# Mutational analysis of a nanobody designed against a Novosphingobium glyoxalase family protein

The target was a glyoxalase/bleomycin resistance/extradiol dioxygenase family protein from Novosphingobium.

Target sequence: MTVKGLDHVNIIAGDLDETARFYGDLLGLRRGETPGTAMGFKGAWLHDASGTPIIHLMAWNDDRHADLNRGSATGSIDHVALACEDFAGTLARCEALGVEHRVNDRKYGDLRQVFVRDPNNVMLELNFAGD

Starting nanobody, numbered sequentially along the chain: EVQLVESGGGLVQPGGSLRLSCTASGMIDDILVMGWYRQAPGNQRELAATISNTGYTNYADSVKGRFTISRDKNTVYLQMNSLKPEDTAVYYCHLLSLLADGKVEQYWGQGTQVTVSS

Folding the sequences together gives this model.
Amino acid sequence: MTVKGLDHVNIIAGDLDETARFYGDLLGLRRGETPGTAMGFKGAWLHDASGTPIIHLMAWNDDRHADLNRGSATGSIDHVALACEDFAGTLARCEALGVEHRVNDRKYGDLRQVFVRDPNNVMLELNFAGD
Amino acid sequence: EVQLVESGGGLVQPGGSLRLSCTASGMIDDILVMGWYRQAPGNQRELAATISNTGYTNYADSVKGRFTISRDKNTVYLQMNSLKPEDTAVYYCHLLSLLADGKVEQYWGQGTQVTVSS
């Protein structure tokens, strides 16, 4: 069995449009349609700069997610890390959009990190190597 | 080069209203956020209100309910109602742009004075 890489992360969104807007405004991810709408599930795909769909947003569904706490915890997943460019520009977006954030500045070599939470309390680690 | 031209400042009595406008001109690829920051004498510049290209708005707590930001293409407006002496400041237009290389650039206006005084 051969894994070729991480394909995507699926995030349950308490508010699909708000969540998609967060990722678009802050990180430039582009929203696309989901084929799951025909099966009664609402969702969206978020595409990175190369056009790759890397995040699947699934709208909260009371029947499917009955055993979960809406918007409060991610279980044993501590965070999702994203490779990013433009450290200064990302900080400017965080400030202008009123997004709380934390910065680790070059703790390991040239790596800079920005930590933010999405609207569903998913911790995002934004990594800027050589930026 | 991008230029930001503000207008609408002036002198007004407490409880009055003003409408600021700021028009961006020049080569602008993508406007991500436009808004207003303000700086009172002796203070640091602070965010007053911003609006993203998706319509998301962010307001300082001190102006919520009194100020309304809106945008029409390359022009941003700040409707300021129920003005207080504490709103006296120079108001700077601010713009975040996404450049063709994917980097974010910031632009600032020269500022327009708002004075709330009897």

All structures and binding outcomes described here were computed, not measured.

## 1. Val104Asp

With Val104Asp in CDR3, the binder was predicted to be a far looser partner than the starting design. Valine had rested against target Gly89 while its backbone hydrogen-bonded to target Asp86, but the mutant could not be placed reliably on the target. A carboxylate probably suited neither the close packing nor the acidic neighbour. Valine was retained.

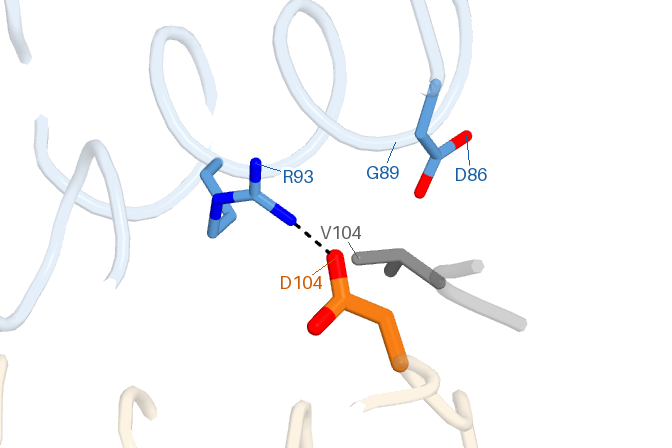
Val104Asp near target Asp86, Gly89 and Arg93, with the old side chain in gray, the new one in orange and target residues in blue. Dashes in these pictures mark polar contacts in a single prediction; some don't hold up in repeat predictions, and the text doesn't count them.

## 2. Ser52Lys

The modelled interface after Ser52Lys in CDR2 was much less stable than that of the running best. Serine had formed a hydrogen bond with target Asp25, whereas the mutant had no well-defined binding mode. Although lysine can pair with aspartate, it was probably too long for this space. Serine stayed.

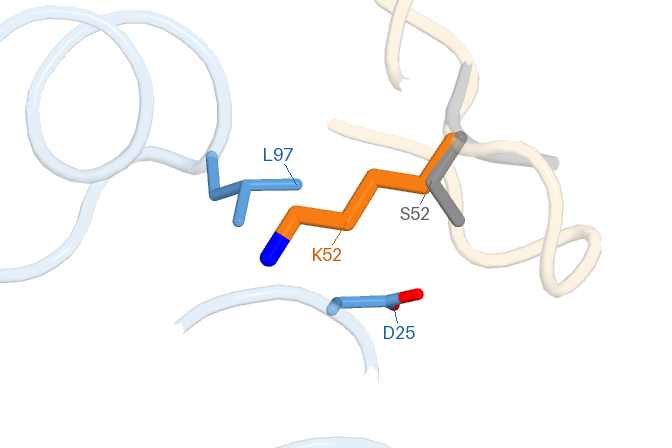
Ser52Lys laid onto the earlier design's pose, with target Asp25 and Leu97.

## 3. Val33Ile

The CDR1 mutant Val33Ile was predicted to bind more strongly than the running best. Valine had touched target Ala96, and isoleucine also reached target Leu97. Elsewhere, binder Thr50 gained packing against target Ala96, while binder Leu32 lost its contact with target Arg93 and binder Lys103 its salt bridge to target Asp131. Fuller coverage of the hydrophobic patch apparently outweighed these losses, and the mutation was carried forward.

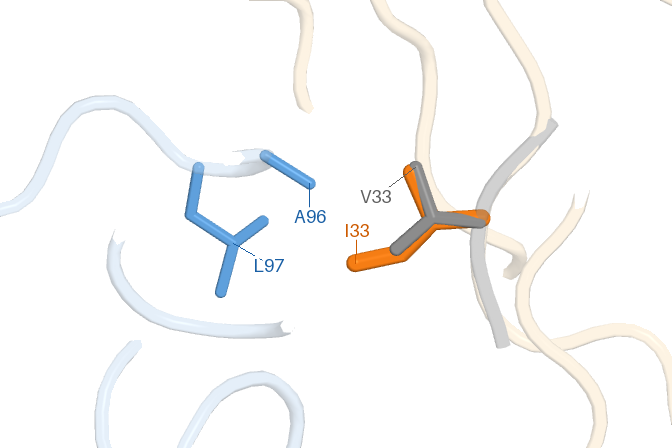
Val33Ile with target Ala96 and Leu97.

## 4. Val104His

The computed binding outcome for Val104His in CDR3, relative to the running best, was a large loss. Valine's backbone hydrogen bond to target Asp86 and its packing against target Gly89 gave way to an uncertain complex. As with aspartate, a polar group of different shape seemed a poor substitute for a compact hydrophobic one. The mutation was discarded.

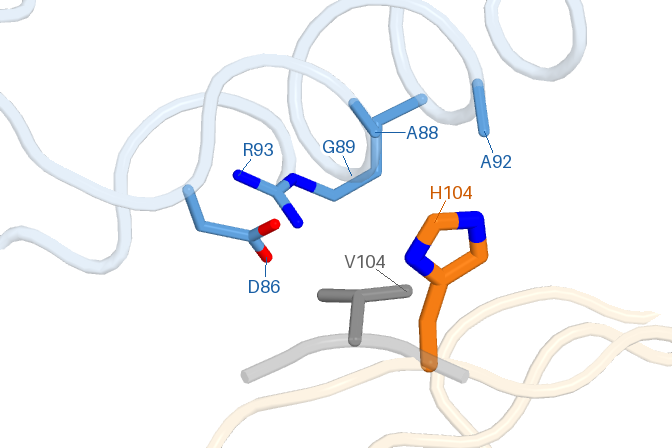
Val104His with target Asp86, Ala88, Gly89, Ala92 and Arg93.

## 5. Thr54Ser

Engineering Thr54Ser into CDR2 gave the target a tighter predicted partner. Serine preserved threonine's hydrogen bond to target Asp25 and its contact with target Arg21, but no longer packed against the aspartate. The hydroxyl thus appeared to be the useful part, and removing the methyl group may have eased its fit. This mutant became the running best.

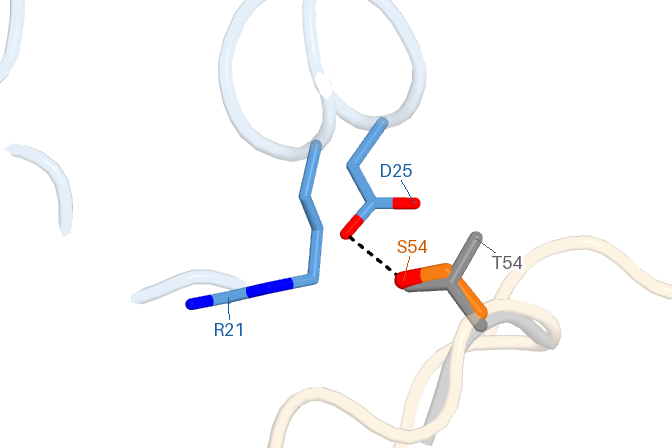
Thr54Ser with target Arg21 and Asp25.

## 6. Asn58Phe

After Asn58Phe in CDR2, the modelled interface was about as stable as before. In the running best, asparagine hydrogen-bonded to the backbone of target Ala96 and lay against target Leu97. Phenylalanine gave up the hydrogen bond but covered target Leu97 and Gly98, which suggested a roughly even trade. Asparagine was kept.

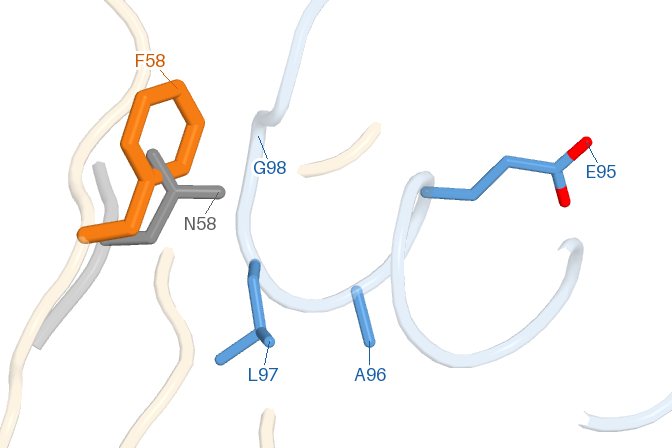
Asn58Phe with target Glu95, Ala96, Leu97 and Gly98.

## 7. Val104Thr

The CDR3 mutant Val104Thr was predicted to bind more weakly than the running best. Threonine kept valine's backbone hydrogen bond to target Asp86 and its contact with target Gly89, and added hydrogen bonds to target Asp86 and Arg93. However, binder Gln106 lost its packing against target Ala92. Threonine's valine-like shape may explain why it did less harm than aspartate or histidine, although its new bonds apparently did not repay the cost of a polar group here. Valine remained.

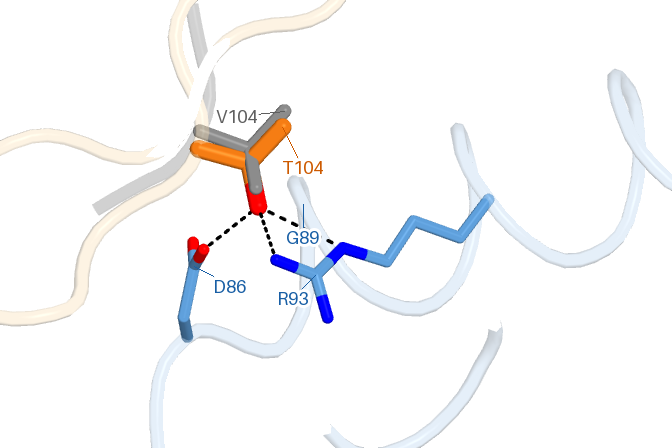
Val104Thr with target Asp86, Gly89 and Arg93.

## 8. Lys103Leu

Against the running best, the predicted binding outcome for Lys103Leu in CDR3 was a large loss. Lysine had lain against target Asp86, and its salt bridge to target Asp131, which came and went between models, was present in this comparison. The leucine mutant yielded no dependable complex. A flexible, positively charged side chain probably suited these acidic surroundings better, and lysine was retained.

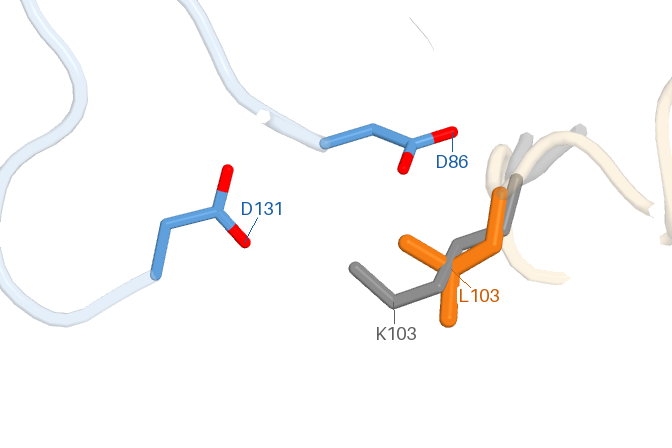
Lys103Leu with target Asp86 and Asp131.

## 9. Asn58Asp

With Asn58Asp in CDR2, the binder was expected to be a far looser partner than the running best. Asparagine had bonded to the backbone of target Ala96 and touched target Leu97, but the mutant's placement was unresolved. Aspartate cannot donate a hydrogen bond to a backbone carbonyl. Since phenylalanine had also lost that bond and was tolerated, the negative charge was the likelier cause. The mutation was dropped.

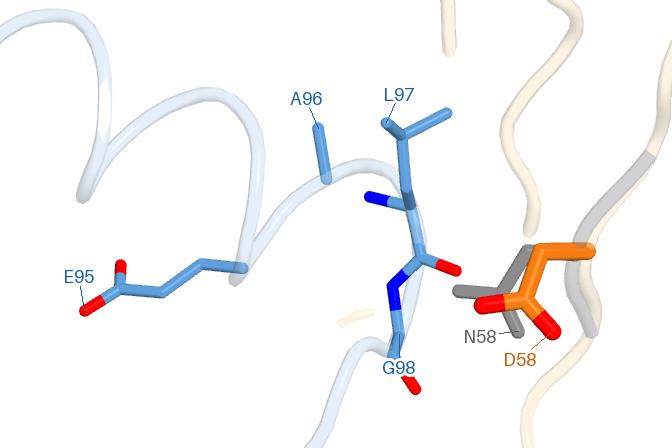
Asn58Asp laid onto the earlier design's pose, with target Glu95, Ala96, Leu97 and Gly98.

## 10. Asn53Arg

The interface after Asn53Arg in CDR2 was predicted to be less stable than that of the running best. Neither residue touched the target consistently, although the flanking binder residues Ser52 and Ser54 both engaged target Asp25. The contacts did not explain the loss, and asparagine stayed.

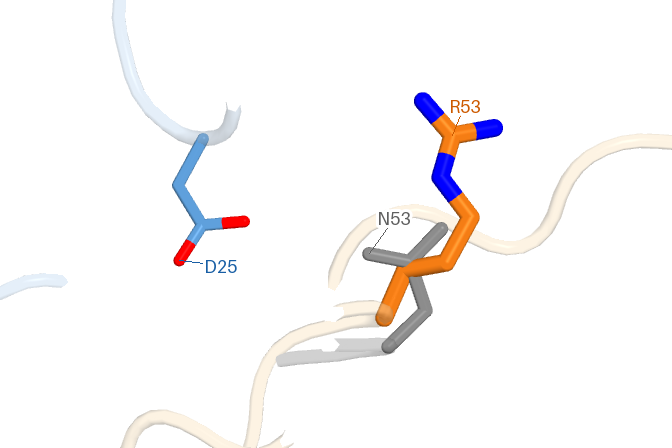
Asn53Arg with target Asp25.

## 11. Leu99Arg

The CDR3 mutant Leu99Arg was computed to bind more strongly than the running best. Neither leucine nor arginine made a persistent contact with the target, so no direct interaction accounted for the gain. An effect on loop conformation or long-range electrostatics was possible but untested. The mutation was carried forward with Val33Ile and Thr54Ser.

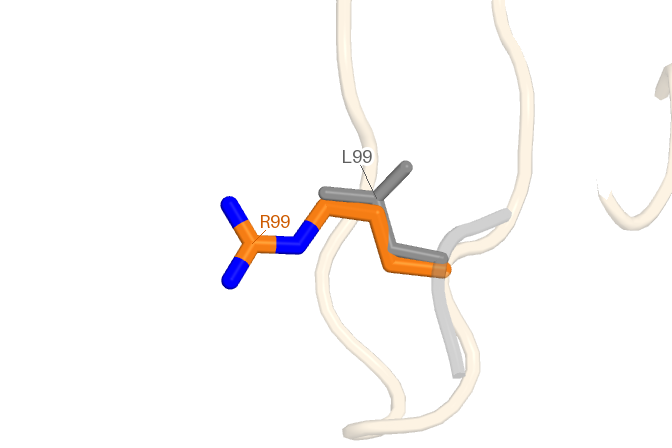
Leu99Arg, with no target residue close enough to be drawn.

## 12. Ile33Asp

The modelled binding outcome for Ile33Asp in CDR1 was a large loss relative to the running best. Isoleucine had covered target Ala96 and Leu97, whereas the mutant could not be positioned with confidence. Burying a charge against this nonpolar patch was probably costly, in keeping with the earlier gain from a larger hydrophobic residue. Isoleucine was kept.

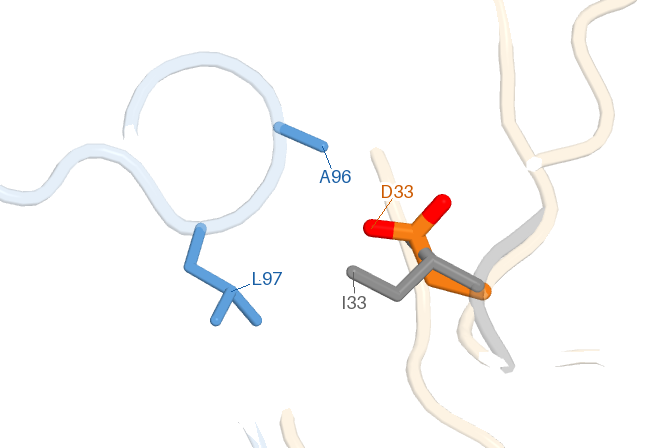
Ile33Asp laid onto the earlier design's pose, with target Ala96 and Leu97.

## 13. Gly102Arg

Engineering Gly102Arg into CDR3 left predicted binding essentially unchanged. Glycine had only grazed target Asp86, while arginine reached target Ala49 and formed a salt bridge with target Glu85. The cost of ordering and desolvating a long, charged side chain may have cancelled the benefit of these contacts. The mutation was not adopted.

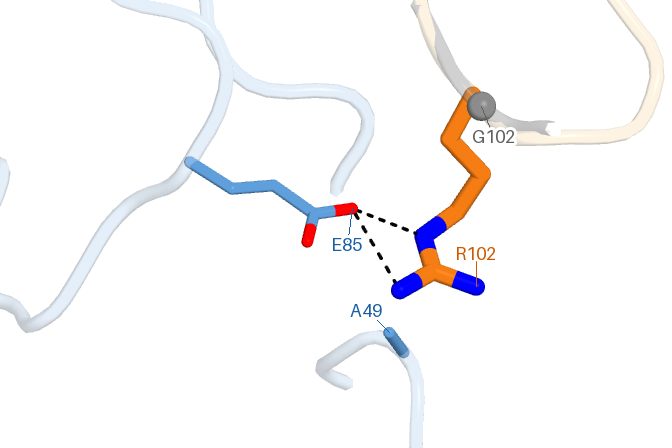
Gly102Arg with target Ala49 and Glu85.

## 14. Ser52Thr

After Ser52Thr in CDR2, the computed interface was less stable than that of the running best. Serine's hydrogen bond to target Asp25 was replaced by marginal contacts with target Asp25 and Leu97. Binder Ser54 also lost its hold on target Arg21 and Asp25, and binder Tyr56 its packing against target Leu97. The added methyl group probably displaced the loop, suggesting, as lysine had, that space was tight. Serine remained.

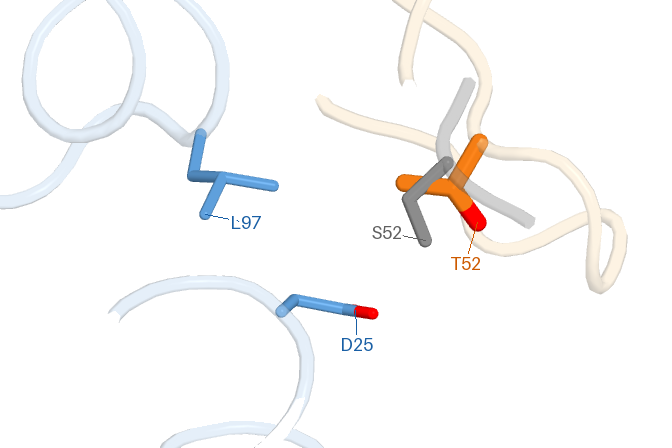
Ser52Thr with target Asp25 and Leu97.

## 15. Gly102Tyr

The CDR3 mutant Gly102Tyr was predicted to bind far more weakly than the running best. Like glycine, tyrosine made only glancing contact with target Asp86, so the contacts offered no explanation. Because arginine had been tolerated, a strict need for glycine seemed unlikely. The mutation was discarded.

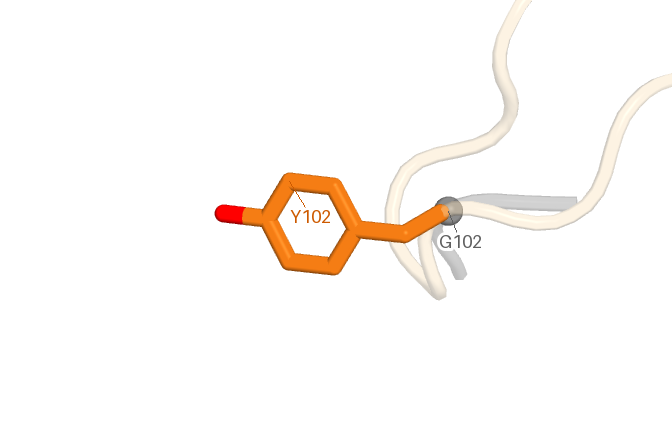
Gly102Tyr, with no target residue close enough to be drawn.

## Final design and target preferences

The best design combined Val33Ile, Thr54Ser and Leu99Arg. Its predicted binding was far better than that of the starting nanobody, and its interface was modelled with moderate confidence.

Final sequence: EVQLVESGGGLVQPGGSLRLSCTASGMIDDILIMGWYRQAPGNQRELAATISNSGYTNYADSVKGRFTISRDKNTVYLQMNSLKPEDTAVYYCHLLSLRADGKVEQYWGQGTQVTVSS

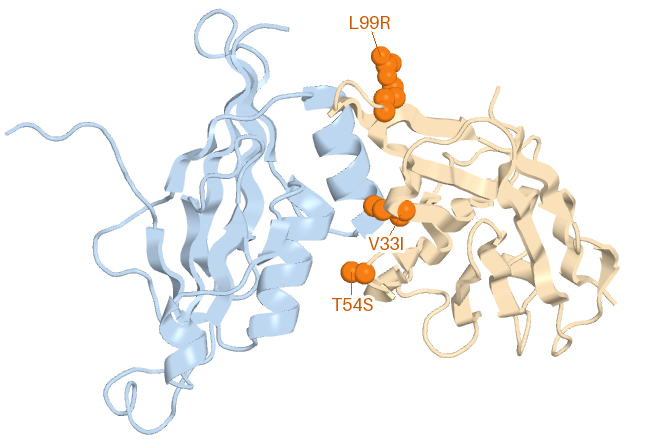
The final complex, with the target in pale blue, the binder in pale orange and the side chains that differ from the start as orange spheres.

On this largely helical site, the predictions favored hydrophobic cover for target Ala96 and Leu97. Isoleucine was the best residue tried at binder position 33, and binder Leu47, Thr50, Tyr56 and Asn58 shared the patch. Binder Thr50 and Asn58 also hydrogen-bonded to the backbone of target Ala96, although phenylalanine served about as well at position 58. Nearby, binder Leu96 rested against target Ala92 and Arg93, and binder Gln106 against target Ala92, but neither was varied.

Around target Arg21 and Asp25, the models favored small hydroxyl side chains, with serine preferred to threonine at binder positions 52 and 54. Near target Asp86 and Gly89, they favored a positively charged lysine at binder position 103 and a compact, nonpolar valine at 104. Arginine was preferred to leucine at binder position 99, for no reason evident in the contacts.

The predictions argued against negative charge at binder positions 33 and 58, polar residues at 104, side chains larger than serine at 52, leucine at 103, arginine at 53 and tyrosine at 102. Extra hydrogen bonds or a new salt bridge did not by themselves improve predicted binding, whereas the two gains at the contact surface each came from adding or removing a single methyl group.